The target is small ribosomal subunit protein bS20 from the Bacteroidota/Chlorobiota group: MPQHVSAEKRVRQTARRRARNRFNKVMMRNALKAVNTAATKDELAENIRQATRILDRLATKGLIHKNFAANRKSKMAHKLAAMAA

The starting binder is a nanobody (VHH) of 115 residues: QVQLVESGGALVQPGGSLRLSCAASGFTLIPAVMRWYRQAPGKEREWVAGMFVFSGAASYEDSVKGRFTISRDDARNTVYLQMNSLKPEDTAVYYCNVIPYPVYWGQGTQVTVSS

A model of the two together, with the target as the first chain:
Amino acid sequence: MPQHVSAEKRVRQTARRRARNRFNKVMMRNALKAVNTAATKDELAENIRQATRILDRLATKGLIHKNFAANRKSKMAHKLAAMAA
Amino acid sequence: QVQLVESGGALVQPGGSLRLSCAASGFTLIPAVMRWYRQAPGKEREWVAGMFVFSGAASYEDSVKGRFTISRDDARNTVYLQMNSLKPEDTAVYYCNVIPYPVYWGQGTQVTVSS
Repeated sequence: MPQHVSAEKRVRQTARRRARNRFNKVMMRNALKAVNTAATKDELAENIRQATRILDRLATKGLIHKNFAANRKSKMAHKLAAMAA
Repeated sequence: QVQLVESGGALVQPGGSLRLSCAASGFTLIPAVMRWYRQAPGKEREWVAGMFVFSGAASYEDSVKGRFTISRDDARNTVYLQMNSLKPEDTAVYYCNVIPYPVYWGQGTQVTVSS
């Protein structure tokens, strides 16, 4: 485990990590936006599948809490059920 | 200002093929999701196809699966819809749409499939 990471190296590592985390969260936000703007049940079902993959991936990476991912998946499932064929 | 311009619509016979294009401009951000919709006279606009840009994952409405293919040109901010085995039921005005800018729509391009 590194004991002597220089301040300059630590700044660069933090910046890269923050940029990756922002990118992943933007990807998640846009997937959720696609769910929220879906016009048909078919579109909604496919967008939920993609958003679920992203939510599960980010929860596994620890970028979002498992409860946040579960809550969003539950909300999306209710939205799909309410948009009956 | 974001602009979307659809093109490539035409009159074709059943069984024919068309490739639709959507030229996008005015973006300062890379689109995340690219989508195609269609609207037949007297009907609501319906989803046809979508693509998540970063994963390349494409999805399609059931009635067009196997016949339509969504794709993009990374360099030109252009989305395509290759339509094969066209049926009269595919007759509609076709629109493209992008996330994160879902409120922007072009004028669409008319596809007519008739004998």

The site is largely helical. On the target, hydrophobic Phe23, Val26 and Met27 lead into a stretch bearing Asn30, Lys33, Ala34 and Thr37, while a second stretch presents acidic Asp42, Glu43 and Glu46, followed by Gln50 and Ile54. Residues are numbered sequentially along each chain, not by an antibody scheme. All structures and binding outcomes described here are computed, and none has been measured. Each round edits the parent sequence, the best design up to that point.

## Round 1: Phe54Gly + Val103Leu

In the binder, Phe54 of CDR2 rests against target Phe23 and Met27, while Val103 of CDR3 makes no lasting contact. Predicted affinity is much higher, and the variant becomes the parent sequence. Gly54 only grazes the patch, and Leu103 stays off the target. Binder Ile30 and Pro31 now reach target Phe23, and Pro31 also meets Val26, although binder Ala32 loses its packing on Asn30. Removing the ring may let CDR1 settle onto this surface, but the two edits are not tested apart.

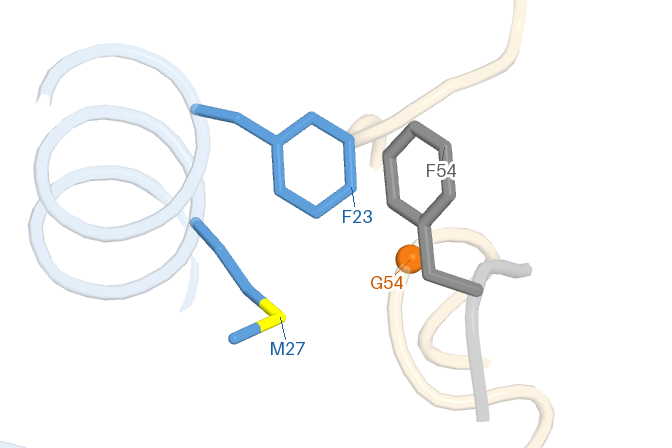
Phe54Gly beside target Phe23 and Met27, with the old side chain in gray, the new in orange and target residues in blue. The close-ups each come from a single predicted structure, whose polar contacts are dashed; a bond that most other predictions lack is treated as absent in the text.

## Round 2: Arg35Asn + Ile99Val

Binder Arg35 in CDR1 hydrogen-bonds to target Thr37 and forms a salt bridge with Glu43, and Ile99 in CDR3 lies against target Asn30, Lys33 and Ala34. The variant ranks far lower and is dropped. No reliable binding pose emerges. Asparagine has neither the reach nor the charge of arginine, making the salt bridge a plausible casualty, though this round alone cannot apportion the loss.

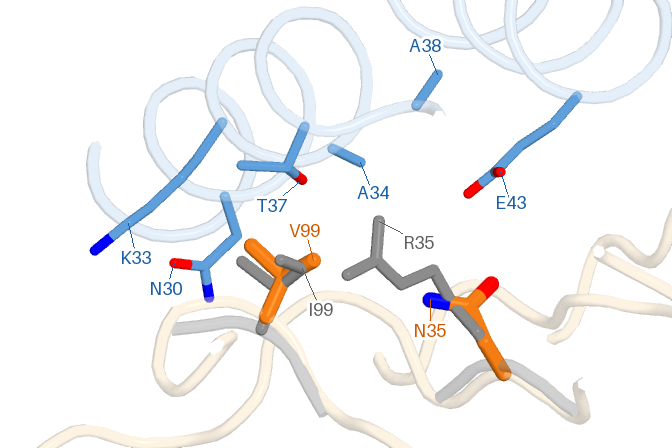
Arg35Asn + Ile99Val laid onto the parent's pose, near target Asn30, Lys33, Ala34, Thr37 and Glu43.

## Round 3: Met34Leu + Ala57Gly

The binder's Met34 in CDR1 has no stable contact with the target, and Ala57 in CDR2 just brushes target Gln50. This pair ranks higher, and both edits are carried forward. Neither position changes its contacts, but binder Ser55 gains packing on target Ile54 and a backbone hydrogen bond to Arg53. The benefit is probably indirect, perhaps a small adjustment of CDR2, and could come from either edit.

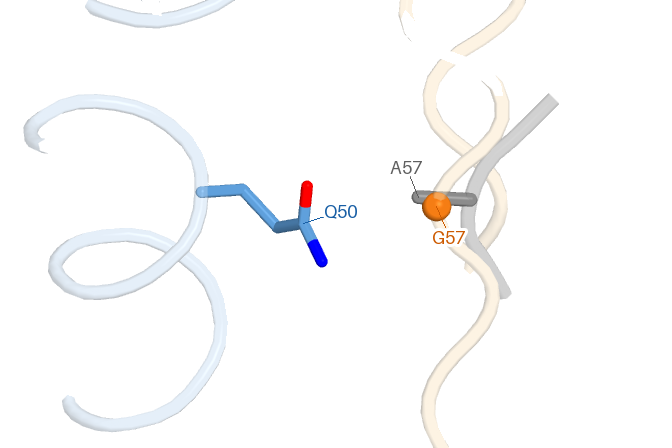
Ala57Gly next to target Gln50.

## Round 4: Ile30Gly

Ile30 in the binder's CDR1 leans on target Phe23. With glycine, predicted affinity is higher, and the edit joins the parent sequence. Gly30 has no persistent contact, and the bond from binder Ser55 to target Arg53 disappears. Since contacts are only lost, they do not explain the gain. Extra backbone freedom beside binder Pro31 is one possibility.

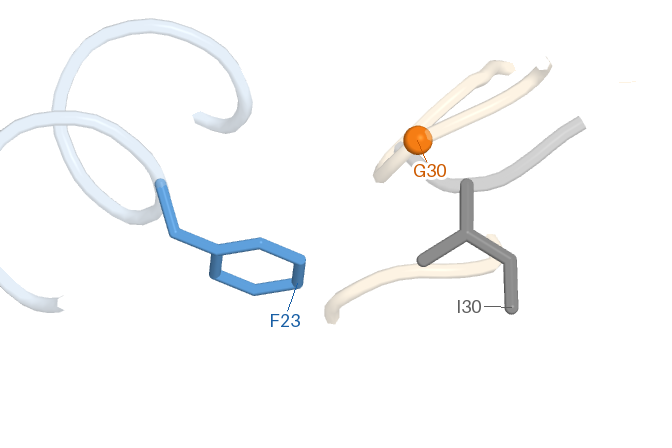
Ile30Gly next to target Phe23.

## Round 5: Ile99Val

Binder Ile99, which packs against target Asn30, Lys33 and Ala34, is now shortened on its own. The ranking is essentially unchanged, so the parent sequence stays. Valine reaches the same three residues, suggesting that either branched hydrophobic side chain suffices. By inference, Arg35Asn was the damaging edit in round 2.

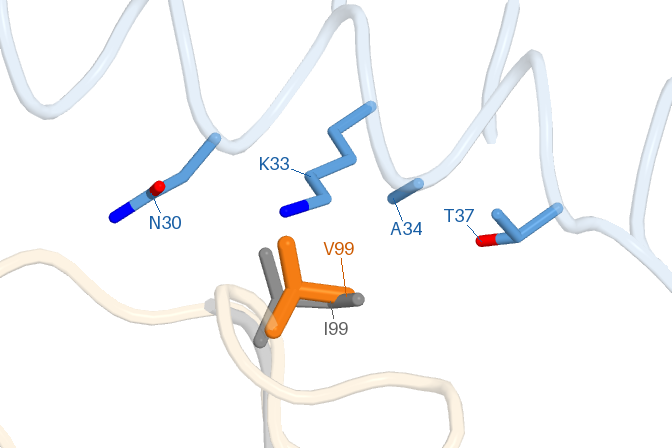
Ile99Val against target Asn30, Lys33, Ala34 and Thr37.

## Round 6: Pro31Tyr + Ser59His

Binder Pro31 covers target Phe23, Val26 and Met27 and makes a backbone hydrogen bond to Asn30, while Ser59 in CDR2 touches target Glu46. Predicted affinity is far lower, and neither edit is kept. Tyr31 preserves the bond and two packing partners but loses Met27, and His59 adds target Gln50. Either ring could be too bulky for its place.

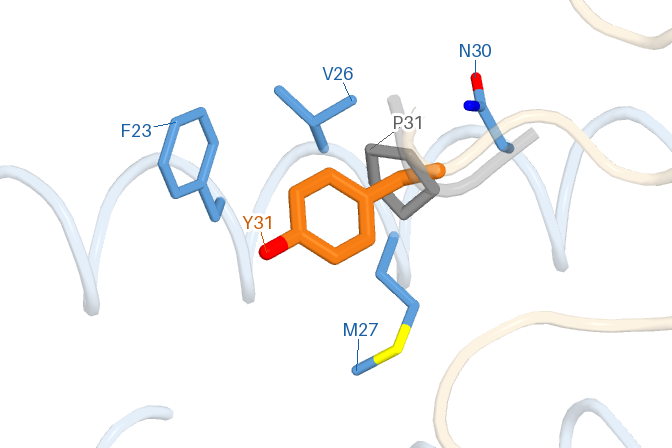
Pro31Tyr with target Phe23, Val26, Met27 and Asn30.

## Round 7: Val33Ile

Val33 in the binder's CDR1 sits on target Asn30 and Ala34. Isoleucine ranks about level with it and is not adopted. Ile33 trades target Ala34 for Ala31. Binder Val53 gains target Phe23, Met27 and a backbone bond to Arg53, while binder Ser55 leaves target Ile54. The interface seems to absorb one extra carbon by rearranging, with no net benefit.

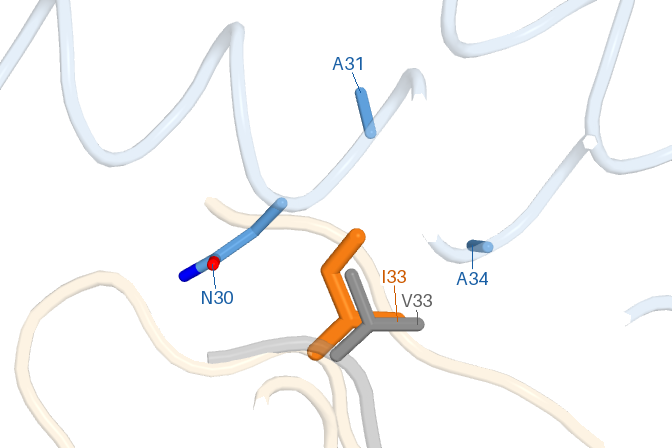
Val33Ile among target Asn30, Ala31 and Ala34.

## Round 8: Pro31Asp

This edit places an acid where binder Pro31 meets target Phe23, Val26, Met27 and Asn30. The design ranks far below the parent sequence and is discarded. The modelling finds no dependable pose. A carboxylate pressed against hydrophobic side chains would shed water without gaining a charged partner, which probably accounts for the loss.

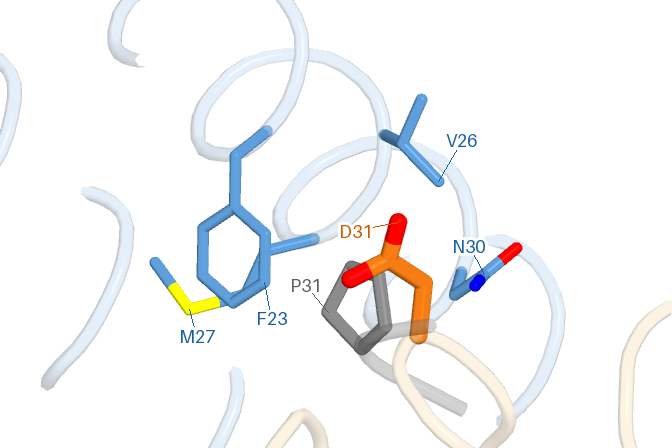
Pro31Asp laid onto the parent's pose, by target Phe23, Val26, Met27 and Asn30.

## Round 9: Val33Lys

Lysine replaces binder Val33, the residue tucked against target Asn30 and Ala34. Predicted affinity is much lower, leaving the parent sequence in place. The variant cannot be placed on the target with confidence. A spot that accepts valine or isoleucine is likely too confined and too nonpolar for a long, charged side chain.

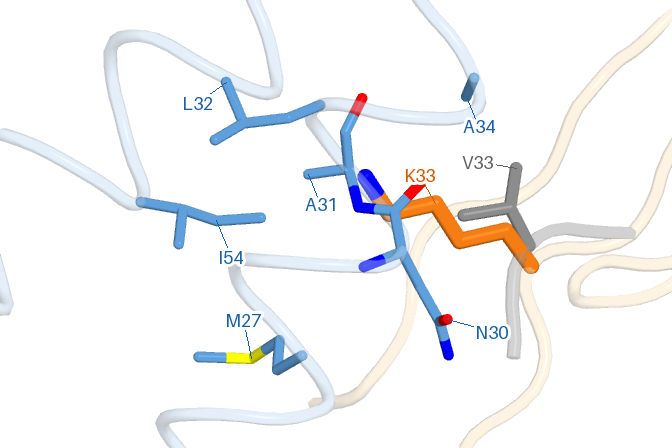
Val33Lys laid onto the parent's pose, near target Met27, Asn30, Ala31, Ala34 and Ile54.

## Round 10: Pro31Thr

Threonine takes the place of binder Pro31 on target Phe23, Val26 and Met27, beside Asn30. There is no appreciable change in rank, and proline is retained. Thr31 keeps all of these contacts and adds a second hydrogen bond to Asn30, while binder Val53 picks up target Phe23 and Met27. The proline ring appears dispensable, yet the added contacts bring no evident advantage.

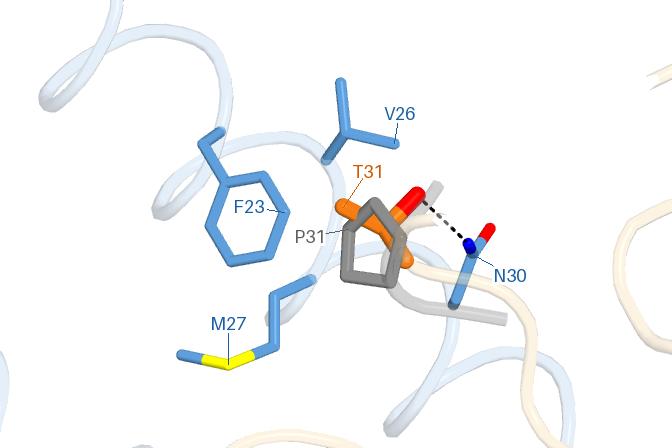
Pro31Thr facing target Phe23, Val26, Met27 and Asn30.

## Round 11: Phe52Leu

Phe52 in the binder's CDR2 bridges the two target stretches, touching Ala31, Ala34, Asn47 and Gln50. The leucine variant ranks lower and is set aside. Leu52 keeps only target Ala31, turning instead to Met27 and Ile54, and binder Ser55 loses its contact with Ile54. Hydrophobicity alone seems insufficient here, and the flat ring probably fills the space better.

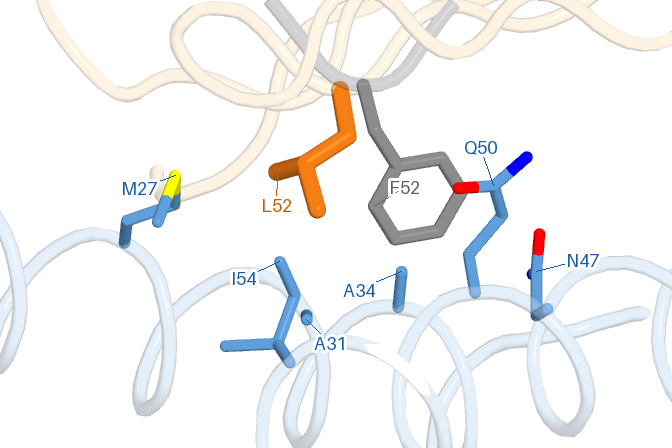
Phe52Leu amid target Met27, Ala31, Ala34, Asn47, Gln50 and Ile54.

## Round 12: Pro31Gly + Gly54Phe

Binder Pro31 packs on target Phe23, Val26 and Met27, at a patch that Gly54 scarcely reaches. Predicted affinity is lower, so the pair is rejected. Gly31 retains only the backbone bond to target Asn30, while Phe54 contacts target Phe23, Met27 and Arg57. Binder Ser55 gains a hydrogen bond to target Gln50, but binder Trp47, Phe52 and Ser55 each lose a packing partner. Covering the patch from CDR2 may be a poor substitute for covering it from CDR1.

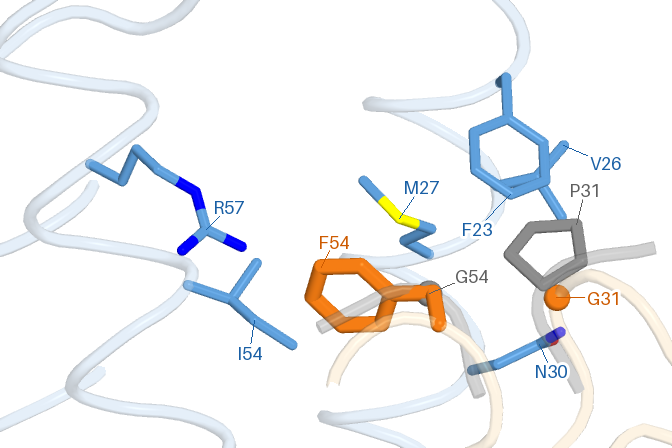
Pro31Gly + Gly54Phe with target Phe23, Val26, Met27, Asn30 and Arg57.

## Round 13: Pro31Ser

Binder Pro31, with its three hydrophobic partners and its backbone bond to target Asn30, becomes serine. The two designs rank about the same, and the parent sequence stands. Ser31 gives up target Val26 but holds Phe23, Met27 and the bond. As with threonine, a small uncharged side chain appears to be enough.

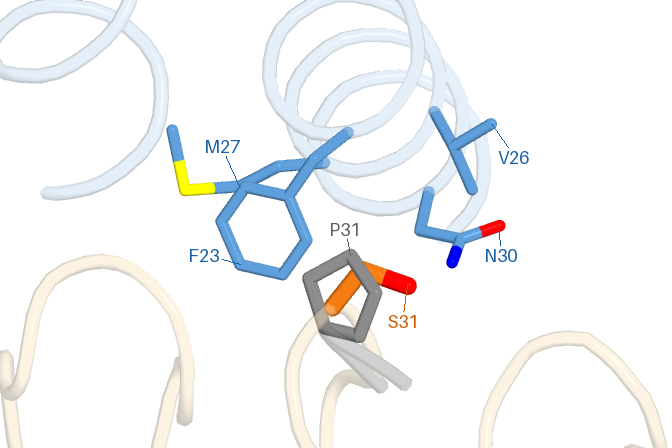
Pro31Ser beside target Phe23, Val26, Met27 and Asn30.

## Round 14: Ala32Thr + Arg35Leu

In the binder's CDR1, Ala32 makes only glancing contact with target Asn30, whereas Arg35 engages target Thr37 and Glu43. The result ranks much lower and is not kept. No convincing complex is predicted. Leucine can form neither of arginine's polar interactions, and the parallel with round 2 points to position 35, although a contribution from Thr32 cannot be excluded.

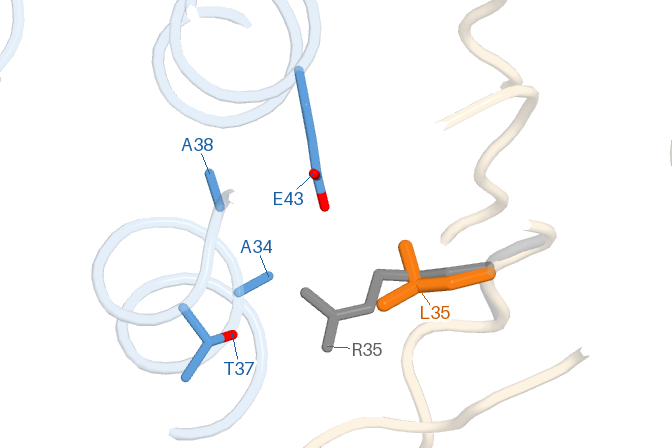
Arg35Leu laid onto the parent's pose, near target Ala34, Thr37, Ala38 and Glu43.

## Round 15: Pro102Ile

Pro102 in the binder's CDR3 lies against target Lys33 and Thr37. Isoleucine gives a far lower predicted affinity, so proline stays. Ile102 touches only Lys33, and the whole pose shifts, costing binder Pro31 its packing on target Val26 and Met27 and its bond to Asn30. Proline's constrained backbone may hold CDR3 in a shape that also keeps CDR1 seated.

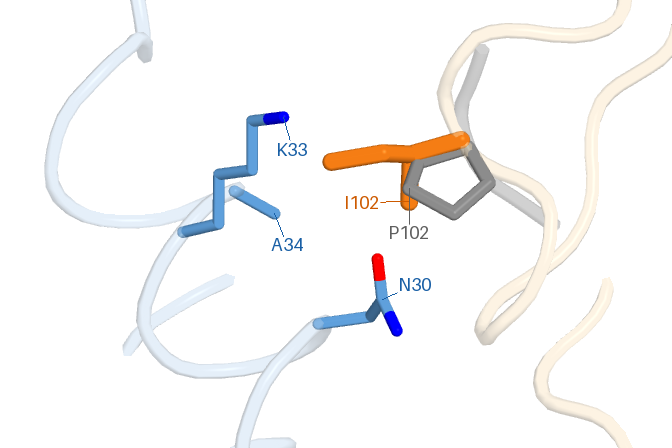
Pro102Ile near target Asn30, Lys33 and Ala34, with the old binder laid onto the new pose.

## Round 16: Val33Ala + Gly54Phe

Binder Val33 packs against target Asn30 and Ala34, and Gly54 is at the fringe of target Phe23 and Met27. The combination ranks far lower and is abandoned. Ala33 hardly reaches Asn30, Phe54 meets target Met27 and Arg57, and binder Ser55 loses target Ile54. A gap at position 33 and crowding at 54 may both contribute. Both rounds that restore Phe54 rank lower, in keeping with round 1, but neither isolates it.

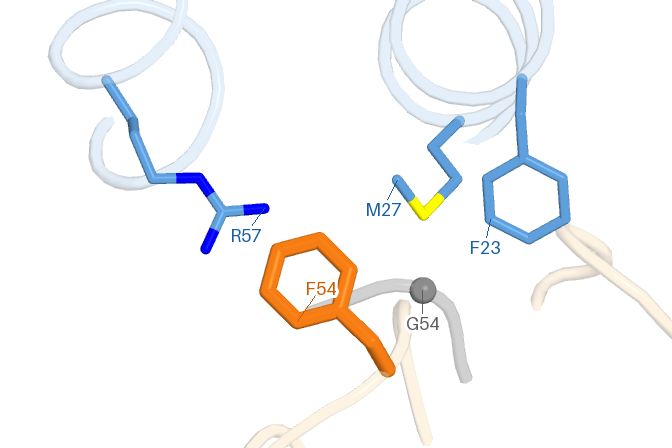
Gly54Phe with target Phe23, Met27 and Arg57.

## Round 17: Phe52Tyr + Pro100Arg

Binder Phe52 contacts target Ala31, Ala34, Asn47 and Gln50, and Pro100 in CDR3 makes a backbone hydrogen bond to target Lys33. Predicted affinity is much lower, and the parent sequence is retained. Tyr52 hydrogen-bonds to Asn47 but leaves both alanines. Arg100 loses the backbone bond and merely skims target Asn30, while binder Pro102 loses Lys33 and Tyr101 finds target Arg29. The hydroxyl may displace the ring, or arginine may disturb CDR3 beside a positively charged surface.

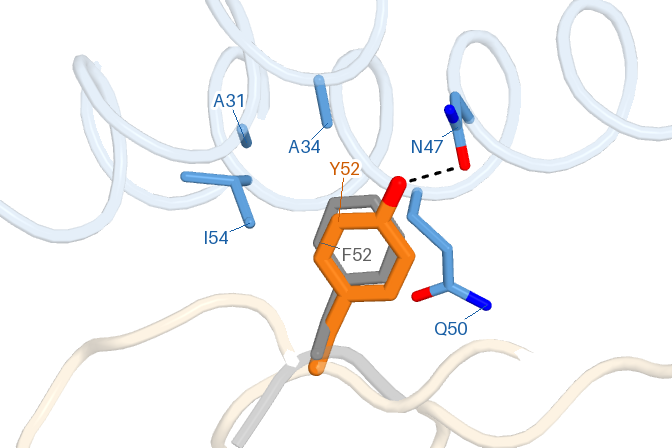
Phe52Tyr among target Ala31, Ala34, Asn47, Gln50 and Ile54.

## Round 18: Ala32Ile

Binder Ala32 is only marginally in contact with target Asn30. Enlarging it leaves predicted affinity about where it was, and the edit is not carried forward. Ile32 is just as peripheral, so the side chain probably points away from the interface. This tolerance strengthens the suspicion that Arg35Leu caused the loss in round 14.

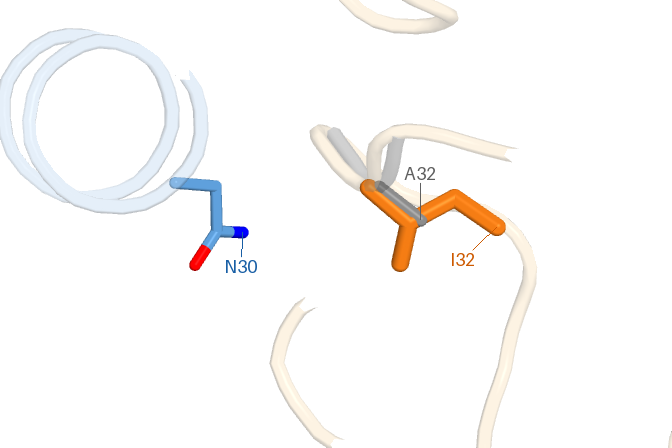
Ala32Ile next to target Asn30.

## Round 19: Pro31Val + Gly57Tyr

Binder Pro31 spans target Phe23, Val26 and Met27, and Gly57 lightly touches target Gln50 and Arg53. The variant ranks lower and is passed over. Val31 keeps the backbone bond to target Asn30 but loses Met27. Tyr57 packs on Gln50, while binder Phe52 loses target Ala34 and Ser55 loses Ile54. Because threonine, similar in shape to valine, is tolerated at position 31, crowding of CDR2 by tyrosine is the likelier cause, though it remains unproven.

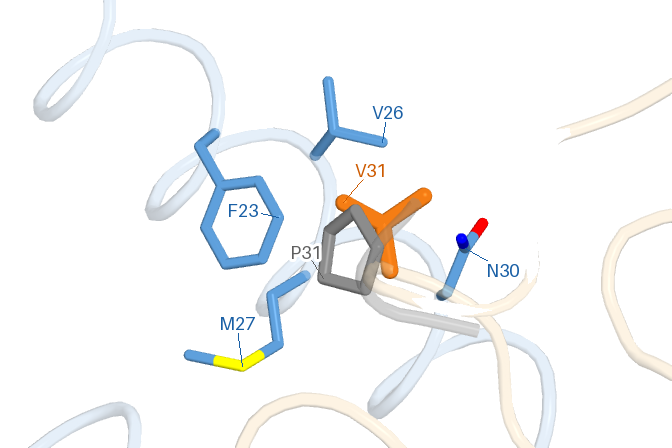
Pro31Val against target Phe23, Val26, Met27 and Asn30.

## What the predictions favor

The best design overall comes from round 4, carries Ile30Gly + Met34Leu + Phe54Gly + Ala57Gly + Val103Leu, and ranks far above the start: QVQLVESGGALVQPGGSLRLSCAASGFTLGPAVLRWYRQAPGKEREWVAGMFVGSGGASYEDSVKGRFTISRDDARNTVYLQMNSLKPEDTAVYYCNVIPYPLYWGQGTQVTVSS

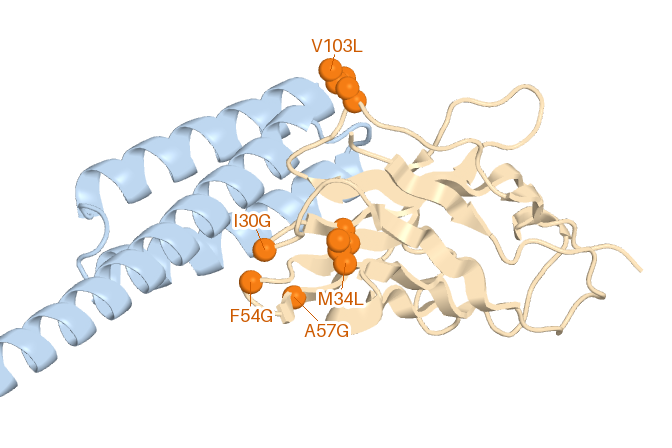
The final complex, with the target in pale blue, the binder in pale orange and side chains that differ from the start as orange spheres.

In its confidently modelled interface, binder Arg35 pairs with target Thr37 and Glu43, and the predictions favor keeping this long, positive side chain. Framework Tyr37 also bonds to Glu43, and Trp47 packs on target Asp42, Glu43 and Glu46. These two binder residues are untested, as are Glu61 and Asp62, which sit near the like charge of target Asp42.

Along the target's Phe23 to Thr37 stretch, the predictions favor compact side chains on the binder: proline, threonine or serine at 31, valine or isoleucine at 33 and 99, and proline at 102. Pro100 is worth keeping for its backbone bond to target Lys33, though it is never changed alone. Phenylalanine is the preferred residue at binder position 52, bridging the two stretches, while position 32 has room to vary.

The predictions argue against aspartate at binder position 31, lysine at 33, loss of Arg35, leucine at 52 and isoleucine at 102. Glycine is favored at 30 and, on the evidence of paired edits, bulky rings are best avoided at 54 and 57. Every improving round removes side-chain bulk at the edge of the interface, suggesting that this target wants a binder that leaves its central contacts room to seat.